A tryptophan on a helix, near a run of strand residues, marks the binding site on this DUF2507 domain-containing protein from Lactobacillaceae. The binder is a nanobody. Every structure and outcome here reflects a computed view of the interface, not a laboratory measurement.

Target sequence: MEVKFYQQLLADDTSTSILGYEVLRDILIPELTGENKTILYWAGKRLAREIFLDKSEDLASFFEKAGWGSLKAGKAKKNQQLFELSGKIIKLRQQNIKQADFLLEAGFLAETLQNQTGCVTEAIIKDNDSHNGKIIFLVQQDPSLPLDAAVRPDKPPLRFTSASEKGLGQK

Starting nanobody: QWQLVESGGGLVQAGGSLRLSCTASGFTGSLDYMGWYRQTAGNEREWVAFIFLSGLADYADSVKGRFTISRDNAKNTVYLQMNSLKPEDTAVYYCAAFDLEENRWSWGQGTPVTVSS

Computed backbone of the complex, before any changes:
Amino acid sequence: MEVKFYQQLLADDTSTSILGYEVLRDILIPELTGENKTILYWAGKRLAREIFLDKSEDLASFFEKAGWGSLKAGKAKKNQQLFELSGKIIKLRQQNIKQADFLLEAGFLAETLQNQTGCVTEAIIKDNDSHNGKIIFLVQQDPSLPLDAAVRPDKPPLRFTSASEKGLGQK
Amino acid sequence: QWQLVESGGGLVQAGGSLRLSCTASGFTGSLDYMGWYRQTAGNEREWVAFIFLSGLADYADSVKGRFTISRDNAKNTVYLQMNSLKPEDTAVYYCAAFDLEENRWSWGQGTPVTVSS
Repeated sequence: MEVKFYQQLLADDTSTSILGYEVLRDILIPELTGENKTILYWAGKRLAREIFLDKSEDLASFFEKAGWGSLKAGKAKKNQQLFELSGKIIKLRQQNIKQADFLLEAGFLAETLQNQTGCVTEAIIKDNDSHNGKIIFLVQQDPSLPLDAAVRPDKPPLRFTSASEKGLGQK
Repeated sequence: QWQLVESGGGLVQAGGSLRLSCTASGFTGSLDYMGWYRQTAGNEREWVAFIFLSGLADYADSVKGRFTISRDNAKNTVYLQMNSLKPEDTAVYYCAAFDLEENRWSWGQGTPVTVSS
């Protein structure tokens, strides 16, 4: 039911201003978290249970549409995958916000990959000190740890459609 | 209900080592992640390190290479091994943990660490 509303928002041309996003992200949310900013990682994981993305390519699409930045996969090792987050908003936040955090994004990324793979998945911020508008996440999966089946989403996934793919035959 | 109990603080010379521990007393489940914060007088608590149930850990830049966090999941205990201590490491060290089932954070009472020059 809730996914239908967010599905409609993906088709809407009306966008939230950067000012509106920044007021919530870097003024209001830090006031609510207080001293324990690590709670934002947890909030990101819970958000990924509400906004269920069942395809890995939809992560980048969601980040773009939500105004979180441009996400792309980087180097991979055994049970680890780097992700790079970049874009104008990342550079603006790094340059203008004292101690800008990205834990919400890290938690969302980790939980989304956990939901997609069925393996316990966690993420840390590997690099946030760059002046070049980039954040590096390290995502680690552990197939040997039990995954509690009760934590998997039972919601329909949010789906992305490119504008070129949806036009044929519609009025 | 359950609570976090820190131990291992004290006075140590610069360059020395201490090992802090924190146990979830009265808790029977598993904590998703546990960590350490520290606070000097007149300042906000600053994050030092945390560790996930899996053993994946991260550290503040100021302690990277000198501090090591580890956990014993069977005992719901986290450890902070602090090596090459500096006077600026002087603080009250607080354990923190997140209880997934209760959807809440808990904090210890703190254990003081003093590093003399």

Numbering runs sequentially along each chain, not by an antibody scheme, and all edits are in the binder. At the start, binder Tyr33, Phe98 and Leu100 surround that tryptophan, target Trp42. CDR2 lies across target strand residues Glu122 and Ile124, while the framework meets target loop residues Glu35 and Asn36.

## Variant 1: positions 32 and 52

Against the starting design, p.Asp32Lys/p.Phe52Lys loses heavily on predicted binding. Binder Asp32 has no steady partner, whereas Phe52 rests on target Tyr41 and Glu122. With both lysines, the nanobody cannot be placed reliably. Losing the ring is a plausible cause, though the added positive charge may contribute.

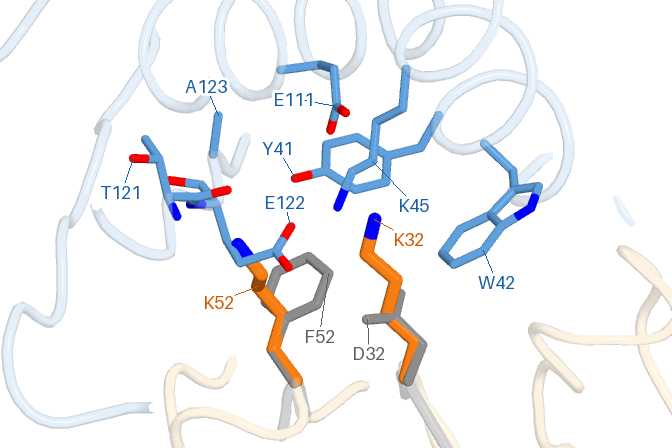
Edits p.Asp32Lys/p.Phe52Lys are overlaid on the earlier pose near target Tyr41, Trp42 and Glu122, with old side chains gray, new ones orange and target residues blue. These views use one predicted model apiece and draw its polar contacts as dashes; a bond that most other predictions lack is treated as absent in the text.

## Variant 2: positions 53 and 56

For p.Leu53Met/p.Leu56Asn, the prediction is much weaker binding. Binder Leu53 only grazes target Leu145, but Leu56 covers target Glu122, Ile124 and Gln140. No dependable pose emerges, perhaps because a short polar amide is a poor substitute for leucine against these strands.

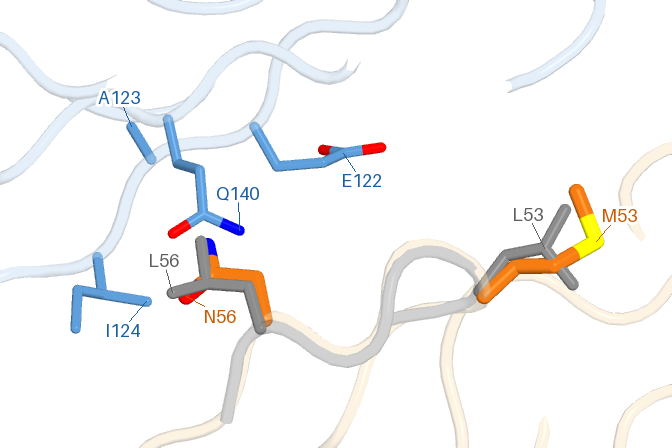
Edits p.Leu53Met/p.Leu56Asn are overlaid on the earlier pose near target Glu122, Ile124 and Gln140.

## Variant 3: positions 53 and 100

Modelled binding with p.Leu53Gly/p.Leu100Val worsens sharply. The original leucines brush target Leu145 and lean on target Trp42, respectively; the variant's placement is uncertain. Valine may reach the tryptophan less well, and glycine may loosen CDR2.

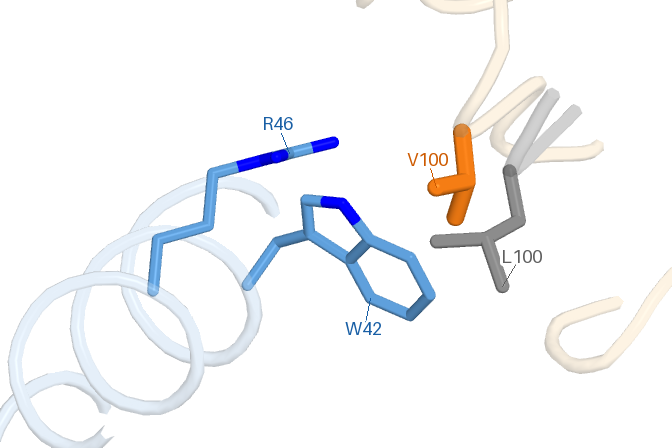
Edit p.Leu100Val is overlaid on the earlier pose near target Trp42 and Arg46.

## Variant 4: positions 103 and 105

Introduced into the starting design, p.Asn103Trp/p.Trp105Met tightens predicted binding. Binder position 103 trades a hydrogen bond to target Arg46 for broad contact with target Ile39, Trp42, Ala43 and Arg46. This plausibly outweighs the losses: Met105 only skims target Asn36, where Trp105 also covers target Thr38 and Ile39, and binder Tyr37 loses its hydrogen bond to Asn36. Both edits are carried forward.

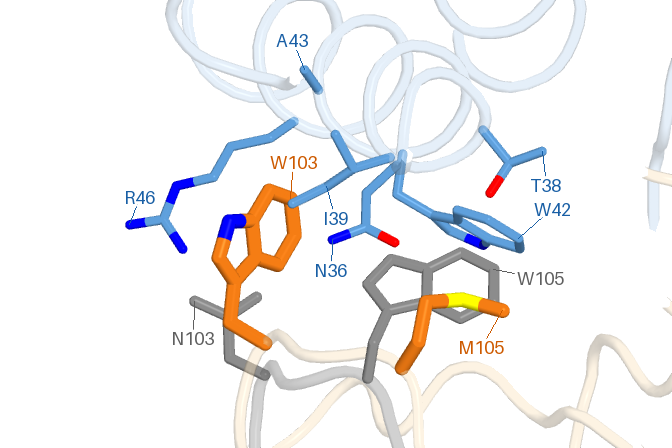
Edits p.Asn103Trp/p.Trp105Met appear with target Asn36, Ile39, Trp42 and Arg46.

## Variant 5: positions 52 and 103

Consider p.Phe52Leu/p.Trp103Asp. It is expected to hurt binding badly relative to the best design so far. Two rings disappear, one from target Tyr41 and Glu122 and the other from the helix around target Trp42, and no convincing complex results. Either loss could be responsible.

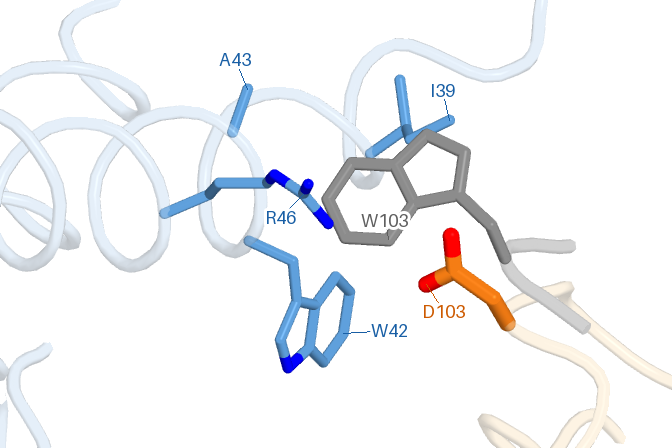
Edit p.Trp103Asp is overlaid on the earlier pose near target Ile39, Trp42 and Arg46.

## Variant 6: positions 50 and 52

Against the best design so far, p.Phe50Trp/p.Phe52Asn loses on predicted binding. Binder Asn52 hydrogen-bonds to target Glu122 but gives up target Tyr41, while position 50 moves from target Ile124 to Thr38 and Trp42. The whole pose shifts, and the new contacts apparently fail to repay the old.

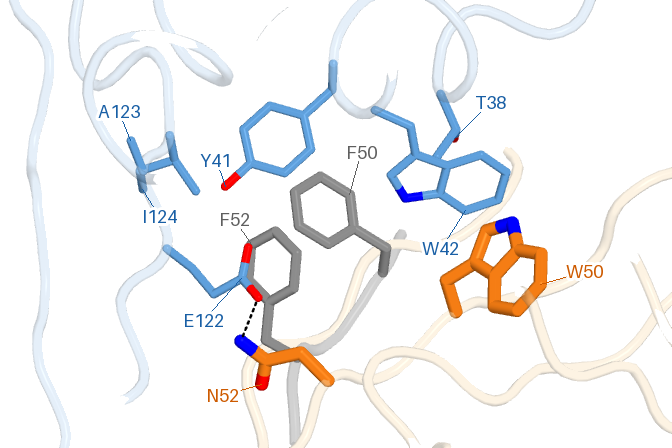
Edits p.Phe50Trp/p.Phe52Asn appear with target Thr38, Tyr41, Trp42, Glu122 and Ile124.

## Variant 7: positions 56 and 105

For p.Leu56Tyr/p.Met105Gln, the computed result is far poorer binding. Binder Leu56 sits on target Glu122, Ala123, Ile124 and Gln140, whereas Met105 has little contact to lose. Tyrosine's hydroxyl may be hard to accommodate on the strands, but without a trustworthy pose this remains conjecture.

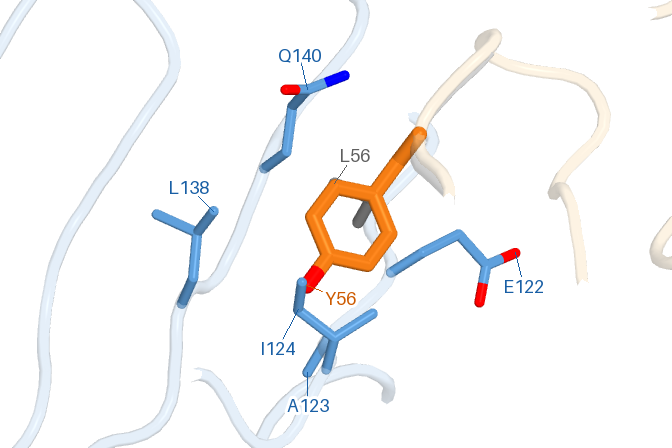
Edit p.Leu56Tyr is overlaid on the earlier pose near target Ile124, Leu138 and Gln140.

## Variant 8: positions 53 and 56

Predicted binding with p.Leu53Tyr/p.Leu56Val falls steeply. In the best design so far, these leucines touch target Leu145 and the strands, respectively; the variant has no reliable placement. Valine may be too short for the strands, or tyrosine too bulky beside the loop.

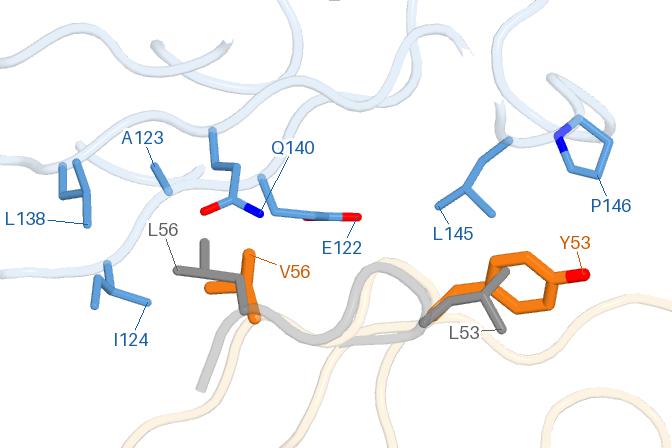
Edits p.Leu53Tyr/p.Leu56Val appear with target Glu122, Ile124 and Leu145.

## Variant 9: positions 56 and 98

Built into the best design so far, p.Leu56Phe/p.Phe98Trp roughly preserves modelled binding. Binder Phe56 keeps leucine's partners and adds target Leu138, while Trp98 touches target Ile39 and Trp42 just as phenylalanine does. The larger hydrophobic side chains seem tolerated without net benefit, and neither is kept.

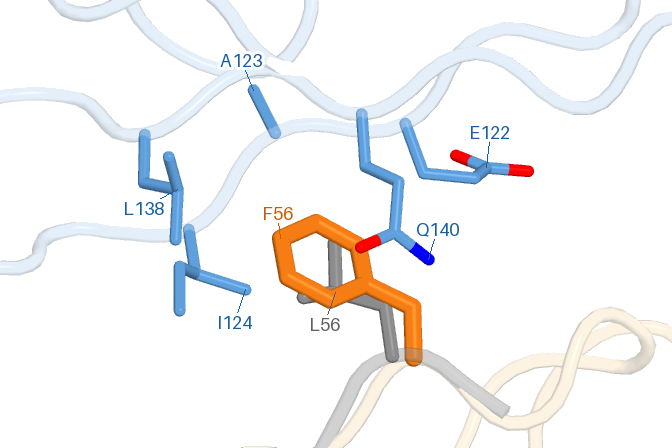
Edit p.Leu56Phe appears with target Ile124, Leu138 and Gln140.

## Variant 10: positions 33 and 98

Take p.Tyr33Glu/p.Phe98Ile. It is predicted to help binding greatly. Binder Tyr33 simply rests against target Trp42; Glu33 keeps that contact and hydrogen-bonds to target Thr38 and Trp42, whose hydroxyl and indole NH suit a carboxylate. Binder Ile98 retains Trp42 but releases target Ile39.

Binder Asp32 and Phe52 also close in on Trp42, while binder Tyr37 loses its bond to Thr38. The new hydrogen bonds are an attractive explanation, although the smaller isoleucine may also permit a closer fit. Both edits are carried forward.

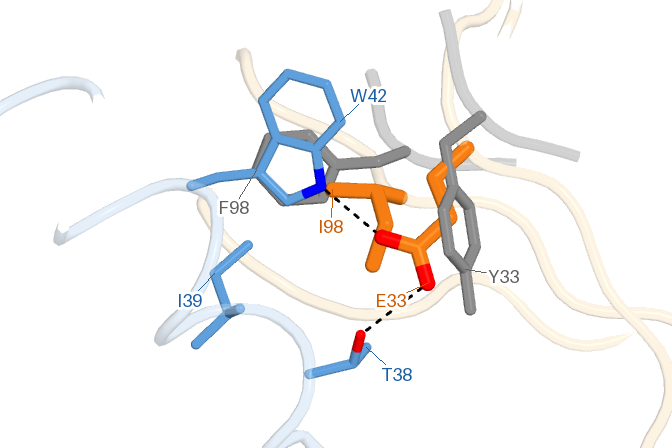
Edits p.Tyr33Glu/p.Phe98Ile appear with target Thr38, Ile39 and Trp42.

## Variant 11: positions 52 and 54

Against the best design so far, p.Phe52Trp/p.Ser54Tyr loses by a wide margin on computed binding. Binder Phe52 fits against target Tyr41, Trp42 and Glu122, and Ser54 lightly touches target Val120 and Glu122. Enlarging both leaves the pose unresolved, possibly through crowding.

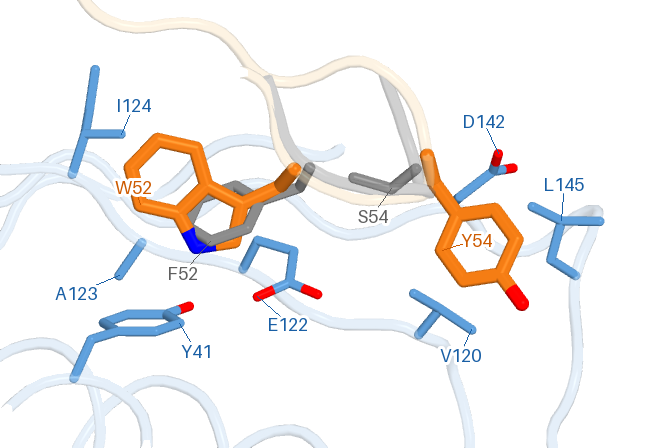
Edits p.Phe52Trp/p.Ser54Tyr appear with target Tyr41, Val120 and Glu122.

## Variant 12: positions 100 and 103

For p.Leu100Phe/p.Trp103Asn, the prediction is improved binding. Binder Leu100 touches only target Trp42. Phe100 also reaches target Lys45, Arg46 and Arg49, whose long side chains offer surface for a ring, and its backbone hydrogen-bonds to Arg46.

The restored Asn103 covers less of the helix than tryptophan but bonds to Arg46 again, and binder Tyr37 regains its bond to target Asn36. Taken with variant 4, this suggests that a ring at either position can cover the helix. Both edits are carried forward.

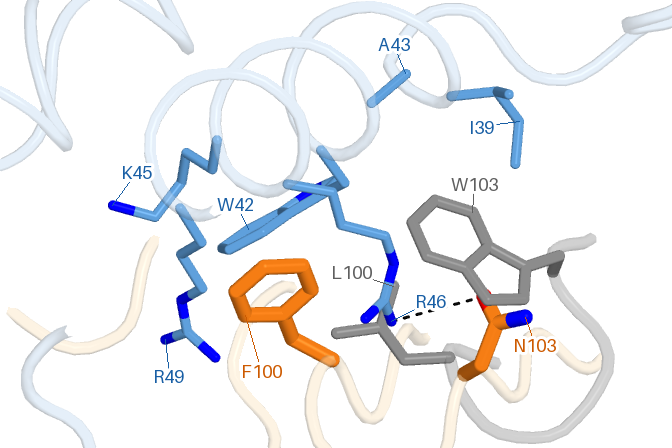
Edits p.Leu100Phe/p.Trp103Asn appear with target Trp42, Lys45, Arg46 and Arg49.

## Variant 13: positions 54 and 100

Expected binding with p.Ser54Arg/p.Phe100Thr worsens greatly. Binder Ser54 by now hydrogen-bonds to target Glu122 and touches target Asp142. Arg54 bonds to Glu122 through the backbone, forming no salt bridge despite its charge. Thr100 keeps only target Trp42, and binder Glu33 loses target Thr38. Reduced coverage of the helix probably contributes.

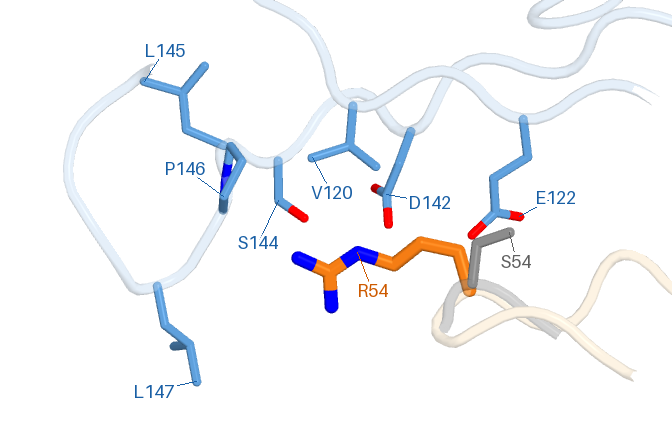
Edit p.Ser54Arg appears with target Val120, Glu122 and Asp142.

## Variant 14: positions 50 and 57

Placed in the best design so far, p.Phe50Ser/p.Ala57Leu severely loosens predicted binding. Binder Phe50 spans target Thr38 and Ile124, whereas Ser50 has no lasting contact. Leu57, like alanine, merely grazes Ile124. Binder Glu33 and Tyr37 also lose hydrogen bonds, so the ring may brace its neighbours.

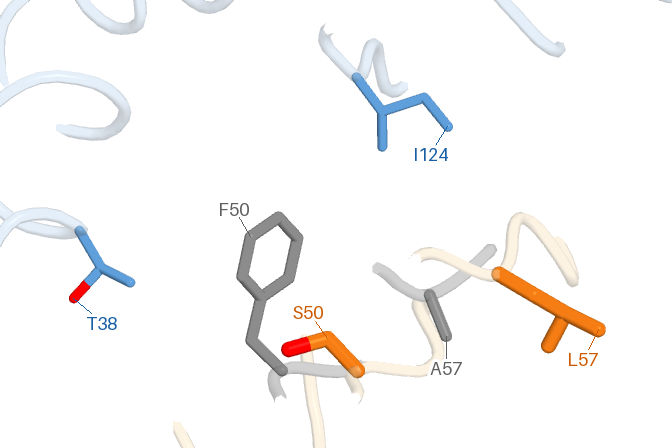
Edits p.Phe50Ser/p.Ala57Leu appear with target Thr38 and Ile124.

## Variant 15: positions 52 and 100

Consider p.Phe52Leu/p.Phe100Trp. It does great harm to modelled binding. Both phenylalanines border target Trp42, and replacing them leaves no credible pose. Leucine lacks a flat face for target Tyr41 and Trp42, and tryptophan may fit the helix poorly; the two effects cannot be separated.

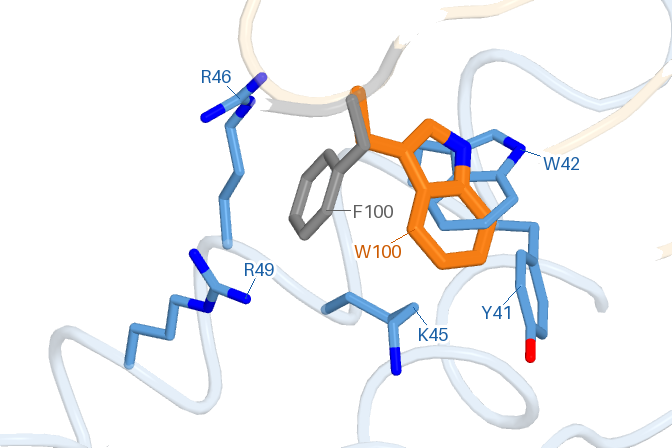
Edit p.Phe100Trp is overlaid on the earlier pose near target Trp42, Lys45, Arg46 and Arg49.

## What the target wants

The best design overall is variant 12, predicted to bind far better than the start and modelled with a confident interface. Its net edits are p.Tyr33Glu/p.Phe98Ile/p.Leu100Phe/p.Trp105Met.

Final nanobody: QWQLVESGGGLVQAGGSLRLSCTASGFTGSLDEMGWYRQTAGNEREWVAFIFLSGLADYADSVKGRFTISRDNAKNTVYLQMNSLKPEDTAVYYCAAIDFEENRMSWGQGTPVTVSS

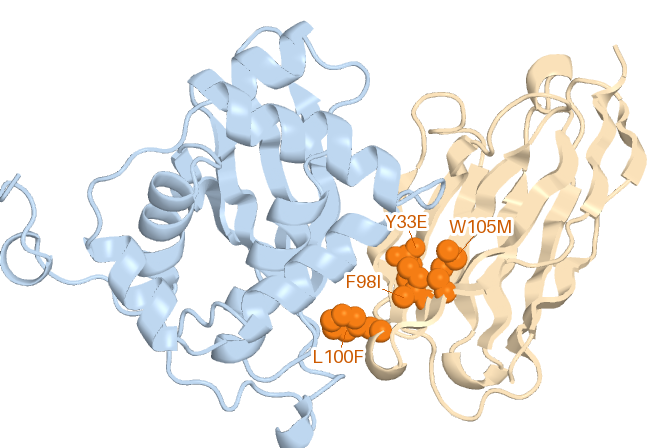
The final complex shows the target in pale blue and the binder in pale orange, with side chains that differ from the start as orange spheres.

The predictions favor a binder that surrounds target Trp42 with both polar and nonpolar partners. Binder Glu33 supplies hydrogen bonds, Ile98 adds hydrophobic contact, and Phe100 extends along the helix. At the edges, binder Asn103 bonds to target Arg46, while binder Glu101 and Arg45 form salt bridges with target Arg49 and Glu35, respectively. Toward the strands, the predictions favor phenylalanine at binder positions 50 and 52, and leucine or phenylalanine at 56.

They disfavor every tested replacement of binder Phe50, Phe52 or Leu53, along with bulky residues at 54, shorter or polar residues at 56, and valine, threonine or tryptophan at 100. Because the edits come in pairs, each single-position preference is an inference. Together they point to side chains matched in shape to each patch, with no general reward for extra size.